# A nanobody against an ASCH domain-containing protein

Target, an ASCH domain-containing protein from the Parcubacteria group: MNTHTLHLNSSPFNKILDGLKTIESRLNDEKRRGFSVGDQLIFINRENGAEIQSTIIALHHFPSFTNLFFNLPNEKFGGESFEVLLQEINQFYSSEDEKCWGVVGIEFKINSHSI

Starting nanobody, numbered sequentially rather than by an antibody scheme: QVQLVESGGGLVRTGGSLRLSCAASGSVYSLLKTKWYRQAPGLQREWIATISTTGRVEYASSVEGRFTGSRENEETVYLYLNNLEPEDTAVYYCEVIDLTEPEFYWGQGTQVTVSS

The two are predicted to dock like this:
């Protein structure tokens, strides 16, 4: 069992915190290819350093973000429309990047703390 | 966090050549894509080229095969400026996109001045 970290801006971070977002989408680069179901996933708010601890419960692989957002429930990405999700992700990734690496939907469950 | 160093600018005569470099360092898992822009005084910043993580290059039509981009390694790219004309005078910027975190970084720019 491994522990991984992902950085997020406040908006997607708060959507995770609020329970609106349970899938994070990324390029399936070398870092993501090291992820396994059951691994720990720590989200870090890059703006203030806050953390959310979670467990990876599924990894959804697709050849493109278009395919990913078409095939997964869009509400699990924080409530934005298909078109907005694509617009946001395309700020970073081109179709060439997708072709080289593929993409992954990282489904997670926030860890509960109980004492 | 990506740190950027641009270099290679200077004064050159019409018809001359320069090599610009953009050196970026990031996390151990950084997958970096680099874009080149230029900005002349009073004009909007103009996209010139995109150098992919694997070294493939896409060019703006304005540079008409005069400019050549290349990737030396994961951290360093070059832009070769050939057959320079006075209208190529501008500050040249690299933008680095870290695909692993994802985030954008901008250099401070390097001045290219082409004298007639």
């Amino acid at each position: 069992m491994n522990t991984h970290t992902l950085h997020l801006n406040s908006s997607p971070f708060n959507k995770i915190l609020d329970g609106l977002k349970t899938i994070e989408s990324r390029l399936n680069d070398e870092k993501r290819r090291g992820f396994s179901v059951g691994d720990q996933l720590i989200f870090i708010n890059r703006e203030n350093g806050a953390e959310i601890q979670s467990t990876i419960i599924a990894l959804h692989h697709f050849p493109s973000f278009t395919n990913l957002f078409f095939n997964l429930p869009n509400e699990k990405f924080g409530g934005e429309s298909f078109e907005v999700l694509l617009q946001e992700i395309n700020q970073f990734y081109s179709s060439e990047d997708e072709k080289c690496w593929g993409v992954v939907g990282i489904e997670f469950k926030i860890n509960s703390h109980s004492i | 966090q990506v740190q950027l160093v641009e270099s290679g600018g200077g004064l050159v005569r019409t018809g001359g050549s320069l090599r610009l470099s953009c050196a970026a360092s990031g996390s151990v898992y950084s997958l970096l894509k680099t874009k080149w822009y230029r900005q002349a005084p009073g004009l909007q910043r103009e996209w010139i080229a995109t150098i992919s993580t694997t070294g493939r290059v896409e060019y703006a039509s304005s540079v008409e095969g005069r400019f050549t981009g290349s990737r030396e390694n994961e951290e360093t790219v070059y832009l070769y400026l050939n057959n320079l004309e006075p209208e190529d005078t501008a500050v040249y910027y690299c933008e680095v996109i870290d695909l692993t975190e994802p985030e954008f970084y901008w250099g401070q720019g390097t001045q290219v001045t082409v004298s007639s």

The site includes a charged target stretch from Glu24 to Arg32, nearby His7 and Arg46, and a largely helical region from Ile89 to Trp101. All structures and binding outcomes here are computed, not measured. Each design applies one or two swaps to the reference, the best design so far.

## Around CDR1

Binder Leu31 rests against target Trp101. In which direction does L31Y push predicted binding?

Prediction: Sharply downward. No reliable pose emerges, perhaps because the tyrosine ring does not fit.

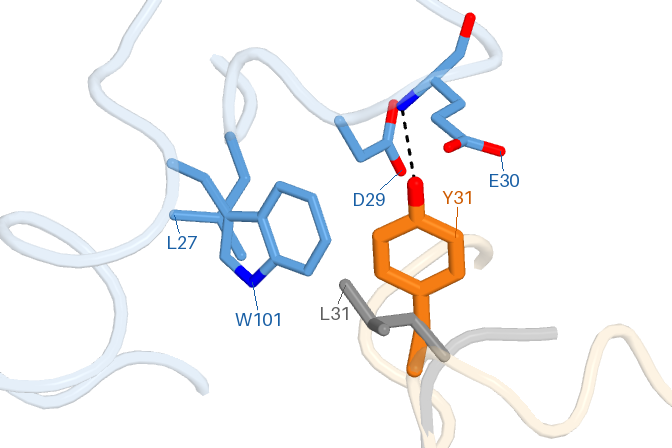
L31Y near target Leu27, Asp29 and Trp101, with the old side chain gray, the new one orange and the target's residues blue. Dashes in these pictures mark polar contacts in a single prediction; some don't hold up in repeat predictions, and the text doesn't count them.

Is the binder predicted to bind better with L31E, at the same contact with target Trp101?

Prediction: No, worse. Glutamate hardly reaches the tryptophan, and its charge probably suits this nonpolar contact poorly.

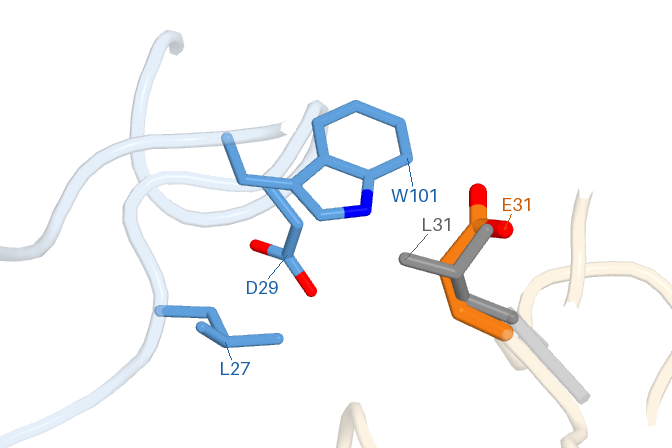
L31E near target Leu27, Asp29 and Trp101.

Binder Lys33 forms a salt bridge with target Asp97 and a hydrogen bond to the backbone of target Phe92. Does K33R strengthen the modelled hold?

Prediction: No, it stays roughly where it was. Arginine makes both contacts too, so either positive side chain seems to serve.

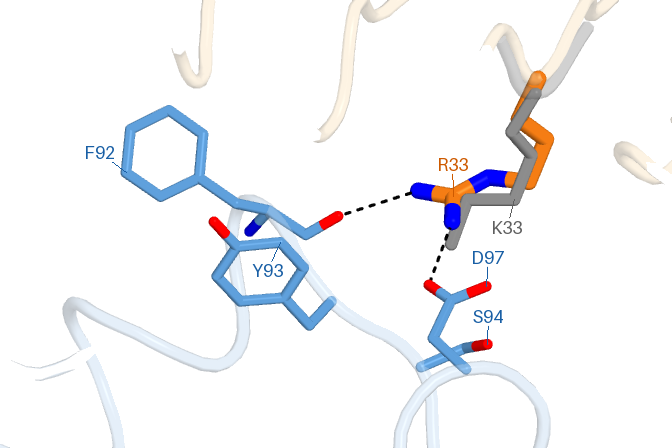
K33R near target Phe92 and Asp97.

Binder Leu31 lies on target Trp101, while Glu103 in CDR3 only grazes target Arg46 and Phe92. Which way do L31V and E103S push predicted binding?

Prediction: Downward. Valine still meets Trp101, and serine skims Arg46. The shorter valine may fill the space less well, but either swap could be responsible.

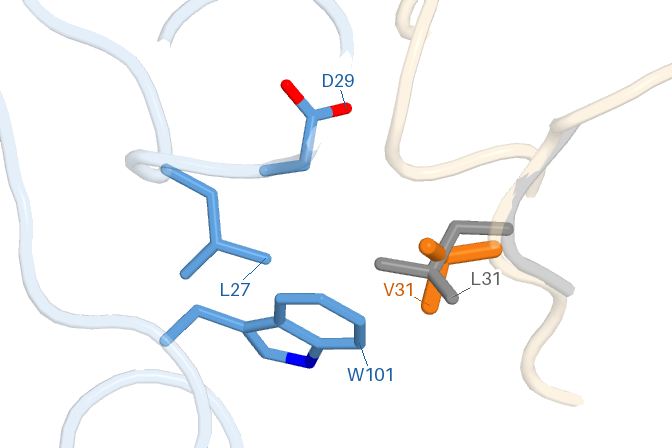
L31V near target Leu27 and Trp101.

Binder Phe104 sits against target Gln91 and Phe92. Is binding expected to improve with F104Y plus L31P, at the target's Trp101?

Prediction: No, it is far worse, and the binder cannot be placed with confidence. Proline may distort CDR1, though the two effects cannot be separated.

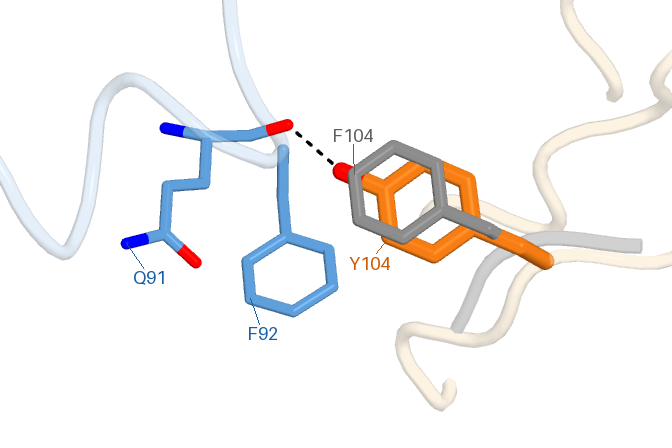
F104Y near target Gln91 and Phe92.

## Along CDR3

Binder Thr100 hydrogen-bonds through its backbone to target Arg32. Does T100S strengthen predicted binding?

Prediction: Yes, and this design becomes the reference. Serine keeps that bond and adds one to target Asp29, which binder Leu31 now also touches. Shedding a methyl group may let the loop settle more comfortably.

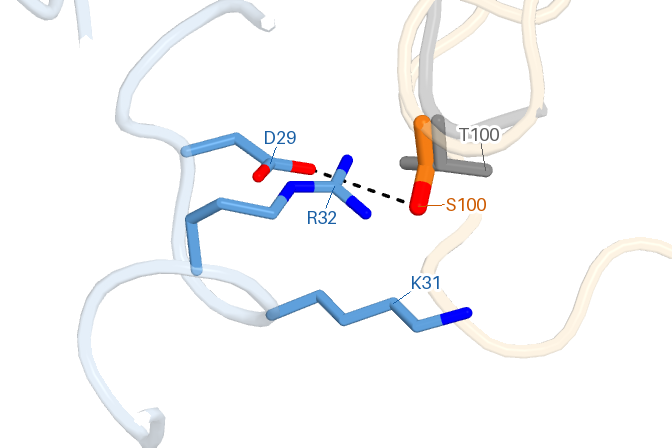
T100S near target Asp29, Lys31 and Arg32.

Binder Ser100 now bonds to target Asp29 and Arg32. Where does S100G move predicted binding?

Prediction: Nowhere; it stays about level, and serine is kept. Glycine loses the Asp29 bond but makes backbone bonds to target Arg26 and Arg32. Small size may matter more here than the hydroxyl.

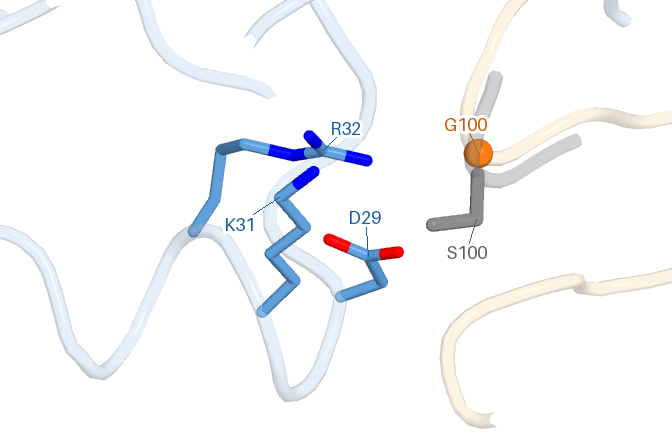
S100G near target Asp29, Lys31 and Arg32.

In this reference, binder Glu103 lies against target Arg46 and forms a salt bridge with it. Does the modelled binder do better with E103Y?

Prediction: No, about the same, so glutamate stays. Tyrosine still leans on Arg46, suggesting that the salt bridge is replaceable.

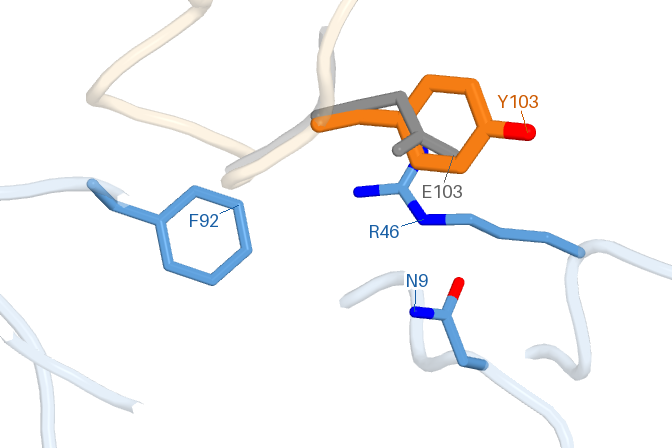
E103Y near target Arg46 and Phe92.

## Beside the target's charged side chains

Binder Ser52, in CDR2, only brushes target Glu96. Does S52H tighten the predicted hold?

Prediction: Yes, it strengthens binding, and His52 joins Ser100 in the reference. The larger ring rests against Glu96, probably covering surface that serine cannot reach.

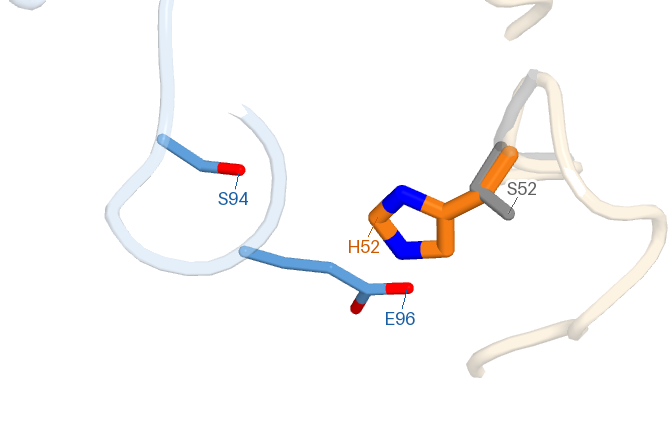
S52H near target Ser94 and Glu96.

Binder Glu101 forms salt bridges with target Arg26 and Lys31 and hydrogen bonds with target His7 and Arg46. In which direction does E101K push predicted binding?

Prediction: Steeply downward. Of these contacts, only the backbone bond to Arg46 survives, and binder Ser100 loses hydrogen bonds too. The positive patch likely repels lysine, unsettling the loop.

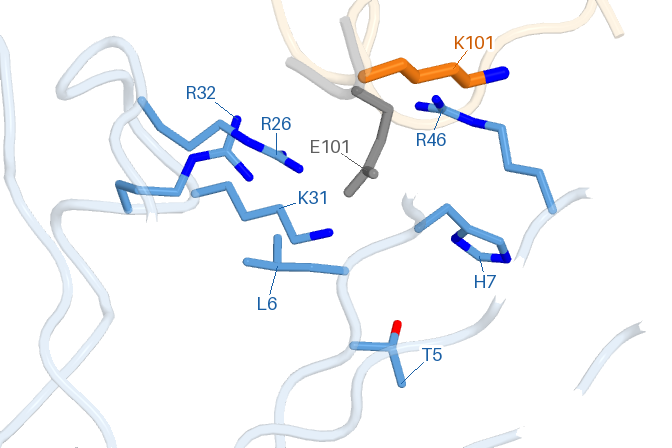
E101K near target His7, Arg26, Lys31 and Arg46.

## Packing in CDR1 and CDR3

Binder Leu99 nestles against target Leu27, Tyr93 and Asp97, with a backbone bond to Tyr93, while binder Leu31 meets target Trp101. Is predicted binding better with L31F and L99Y?

Prediction: No, much worse. No trustworthy binding arrangement is found. Two aromatic rings may overcrowd this area, though either alone might do so.

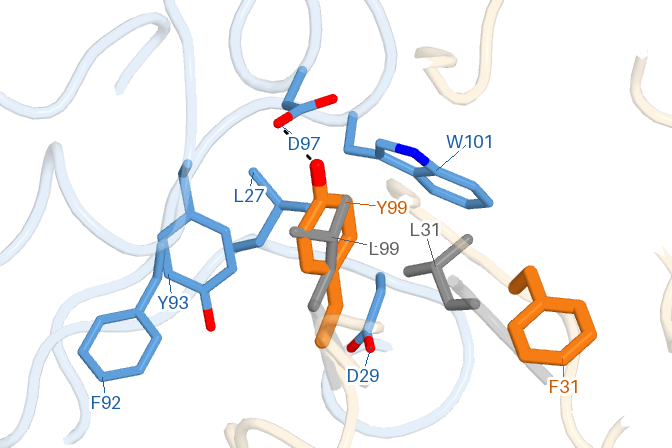
L31F and L99Y near target Leu27, Tyr93, Asp97 and Trp101.

Does L31M, again at the contact with target Trp101, strengthen computed binding?

Prediction: No, binding gets weaker. Methionine touches Trp101 and target Asp29, but binder residues 99 to 101 each lose a contact. Leucine's branched shape seems to matter, beyond simply being nonpolar.

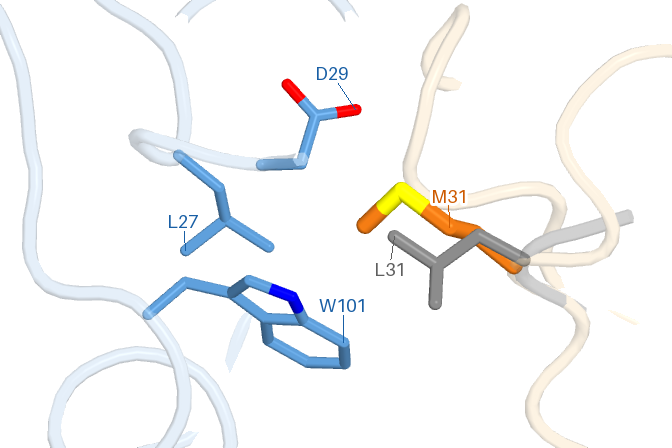
L31M near target Leu27, Asp29 and Trp101.

Binder Leu31 touches target Trp101, and binder Glu103 pairs with target Arg46. Which way do L31G and E103A move predicted binding?

Prediction: Far downward. Glycine makes no lasting contact, alanine scarcely reaches Arg46, and binder Ser100 loses hydrogen bonds. The earlier single swaps make the loss of leucine the likelier cause, without proving it.

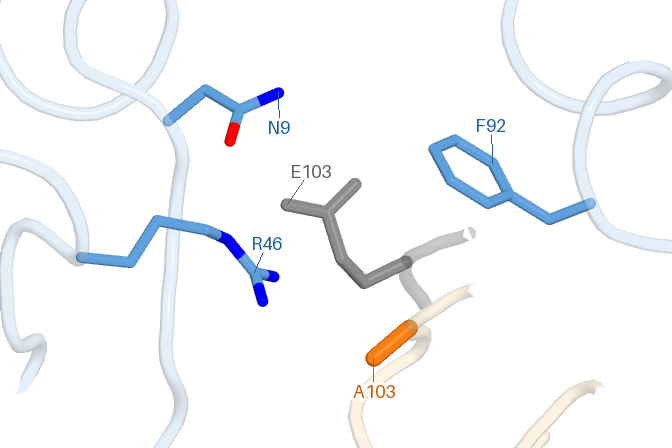
E103A near target Arg46 and Phe92.

Binder Ser100 hydrogen-bonds to target Asp29 and Arg32. Is the binder expected to bind better with S100I?

Prediction: No, worse. Isoleucine keeps the backbone bond to Arg32 but presses a nonpolar side chain against target Asp29 and Lys31. As with threonine, branched bulk appears less suitable than serine or glycine.

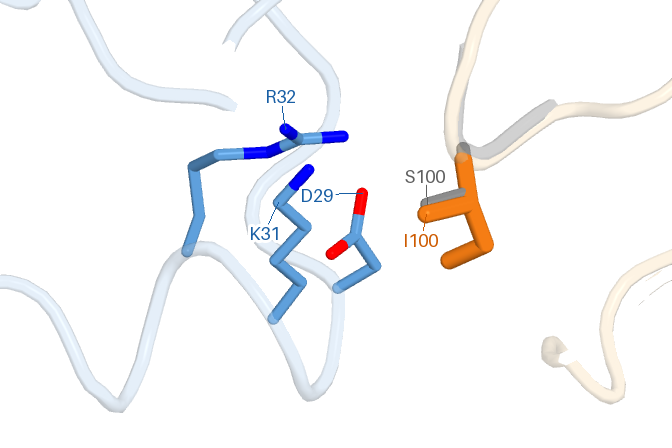
S100I near target Asp29, Lys31 and Arg32.

Binder Phe104 covers target Gln91 and Phe92. Does F104V strengthen the modelled hold?

Prediction: No, it barely changes, and phenylalanine stays. Valine touches only Phe92, so a modest nonpolar contact may be enough.

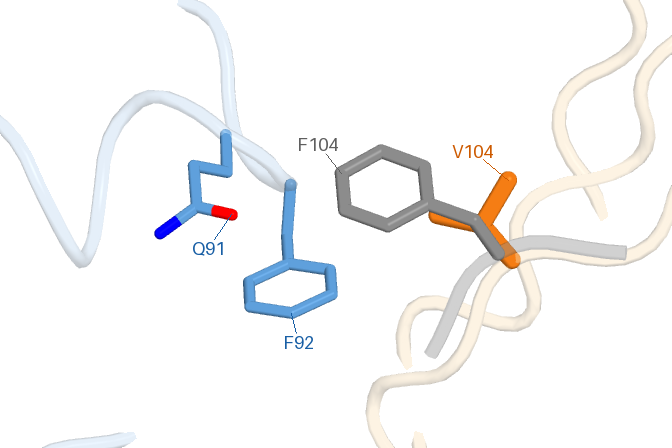
F104V near target Gln91 and Phe92.

Binder Pro102 sits among target Arg26, Phe92 and Tyr93, its backbone bonded to target Arg46. In which direction does P102Y push predicted binding?

Prediction: Strongly downward. Tyrosine keeps these contacts and reaches target Ile89, but binder Ser100 loses a hydrogen bond and binder Glu101 loses its links to target His7 and Arg26. The ring's bulk probably displaces the loop.

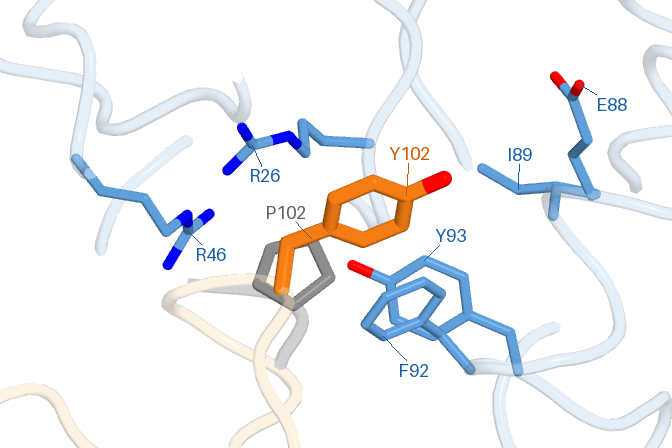
P102Y near target Arg26, Ile89, Phe92 and Tyr93.

## CDR2 and CDR3

Binder His52 rests on target Glu96, and binder Ile97 is just within reach of target Phe92. Is predicted binding better with H52R and I97L?

Prediction: No, far worse. Arginine gains a salt bridge to Glu96 and leucine settles on Phe92, yet binder Leu99 and Ser100 lose contacts. Those losses may outweigh the gains, but neither swap can be singled out.

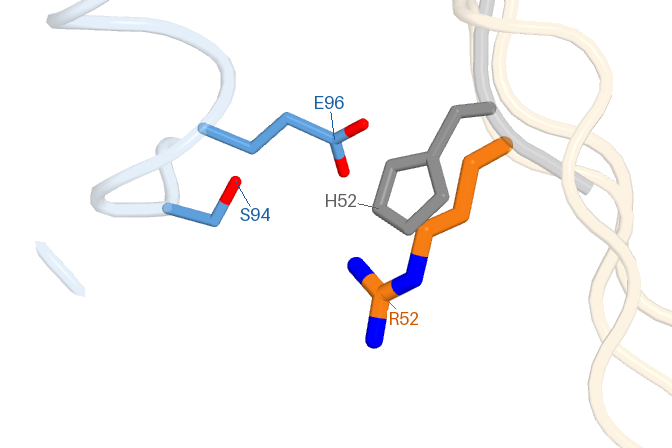
H52R near target Ser94 and Glu96.

Binder Arg56 forms a salt bridge with target Glu96, while binder Pro102 contacts target Arg26, Arg46, Phe92 and Tyr93. Do R56V and P102E strengthen predicted binding?

Prediction: Yes, and both enter the reference. Valine lies against Glu96. Glu102 retains proline's packing and adds a salt bridge to Arg26 and a hydrogen bond to Tyr93, despite sitting near the negative target Glu24. Binder Glu101 gives up target Arg26 and His7. The new polar contacts could explain the gain, but neither swap is tested alone.

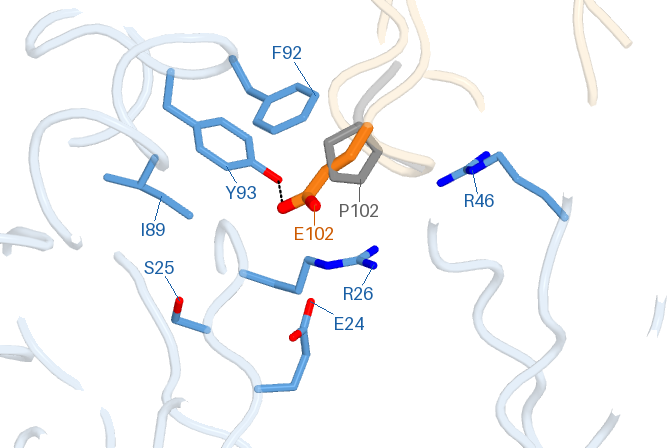
P102E near target Glu24, Arg26, Phe92 and Tyr93.

Binder Glu101 still has its salt bridge to target Lys31 and its backbone bond to target Arg46. Where does E101N move predicted binding?

Prediction: Downward. Neutral asparagine keeps only the backbone bond. Together with the lysine result, this suggests that negative charge matters here.

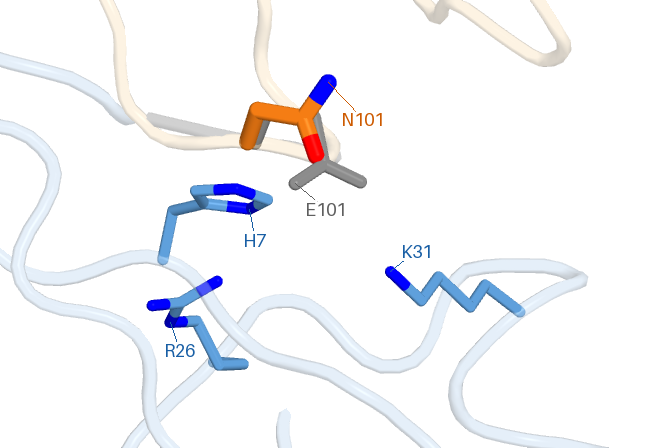
E101N near target His7, Arg26 and Lys31.

## What this target wants

The best design carries S52H, R56V, T100S and P102E. Its modelled interface is confident, and it is predicted to bind far better than the starting nanobody.

Final sequence: QVQLVESGGGLVRTGGSLRLSCAASGSVYSLLKTKWYRQAPGLQREWIATIHTTGVVEYASSVEGRFTGSRENEETVYLYLNNLEPEDTAVYYCEVIDLSEEEFYWGQGTQVTVSS

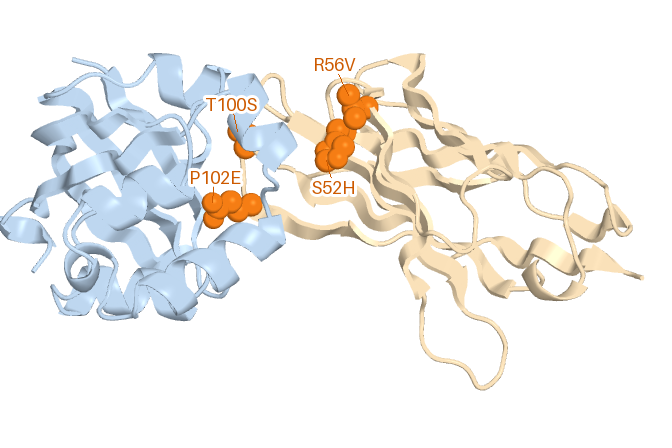
The final complex, with the target pale blue, the binder pale orange and side chains that differ from the start as orange spheres.

The predictions favor leucine at binder position 31, against target Trp101; every design that replaces it fares worse. Binder position 33 takes lysine or arginine to meet target Asp97. Beside target Glu96, histidine is favored over serine at binder position 52, and valine at 56 works in combination with Glu102.

In CDR3, binder Leu99 supplies packing against target Leu27 and Tyr93, though it is never varied alone. The predictions favor a small residue at binder position 100, serine or glycine, followed by glutamates at 101 and 102 facing target Lys31 and Arg26. Binder positions 103 and 104 look more forgiving, accepting tyrosine and valine respectively.

They disfavor branched bulk at binder position 100, a positive or neutral replacement at 101, and tyrosine at 102. Above all, they suggest avoiding a new contact that costs the central CDR3 loop its existing bonds without replacing them.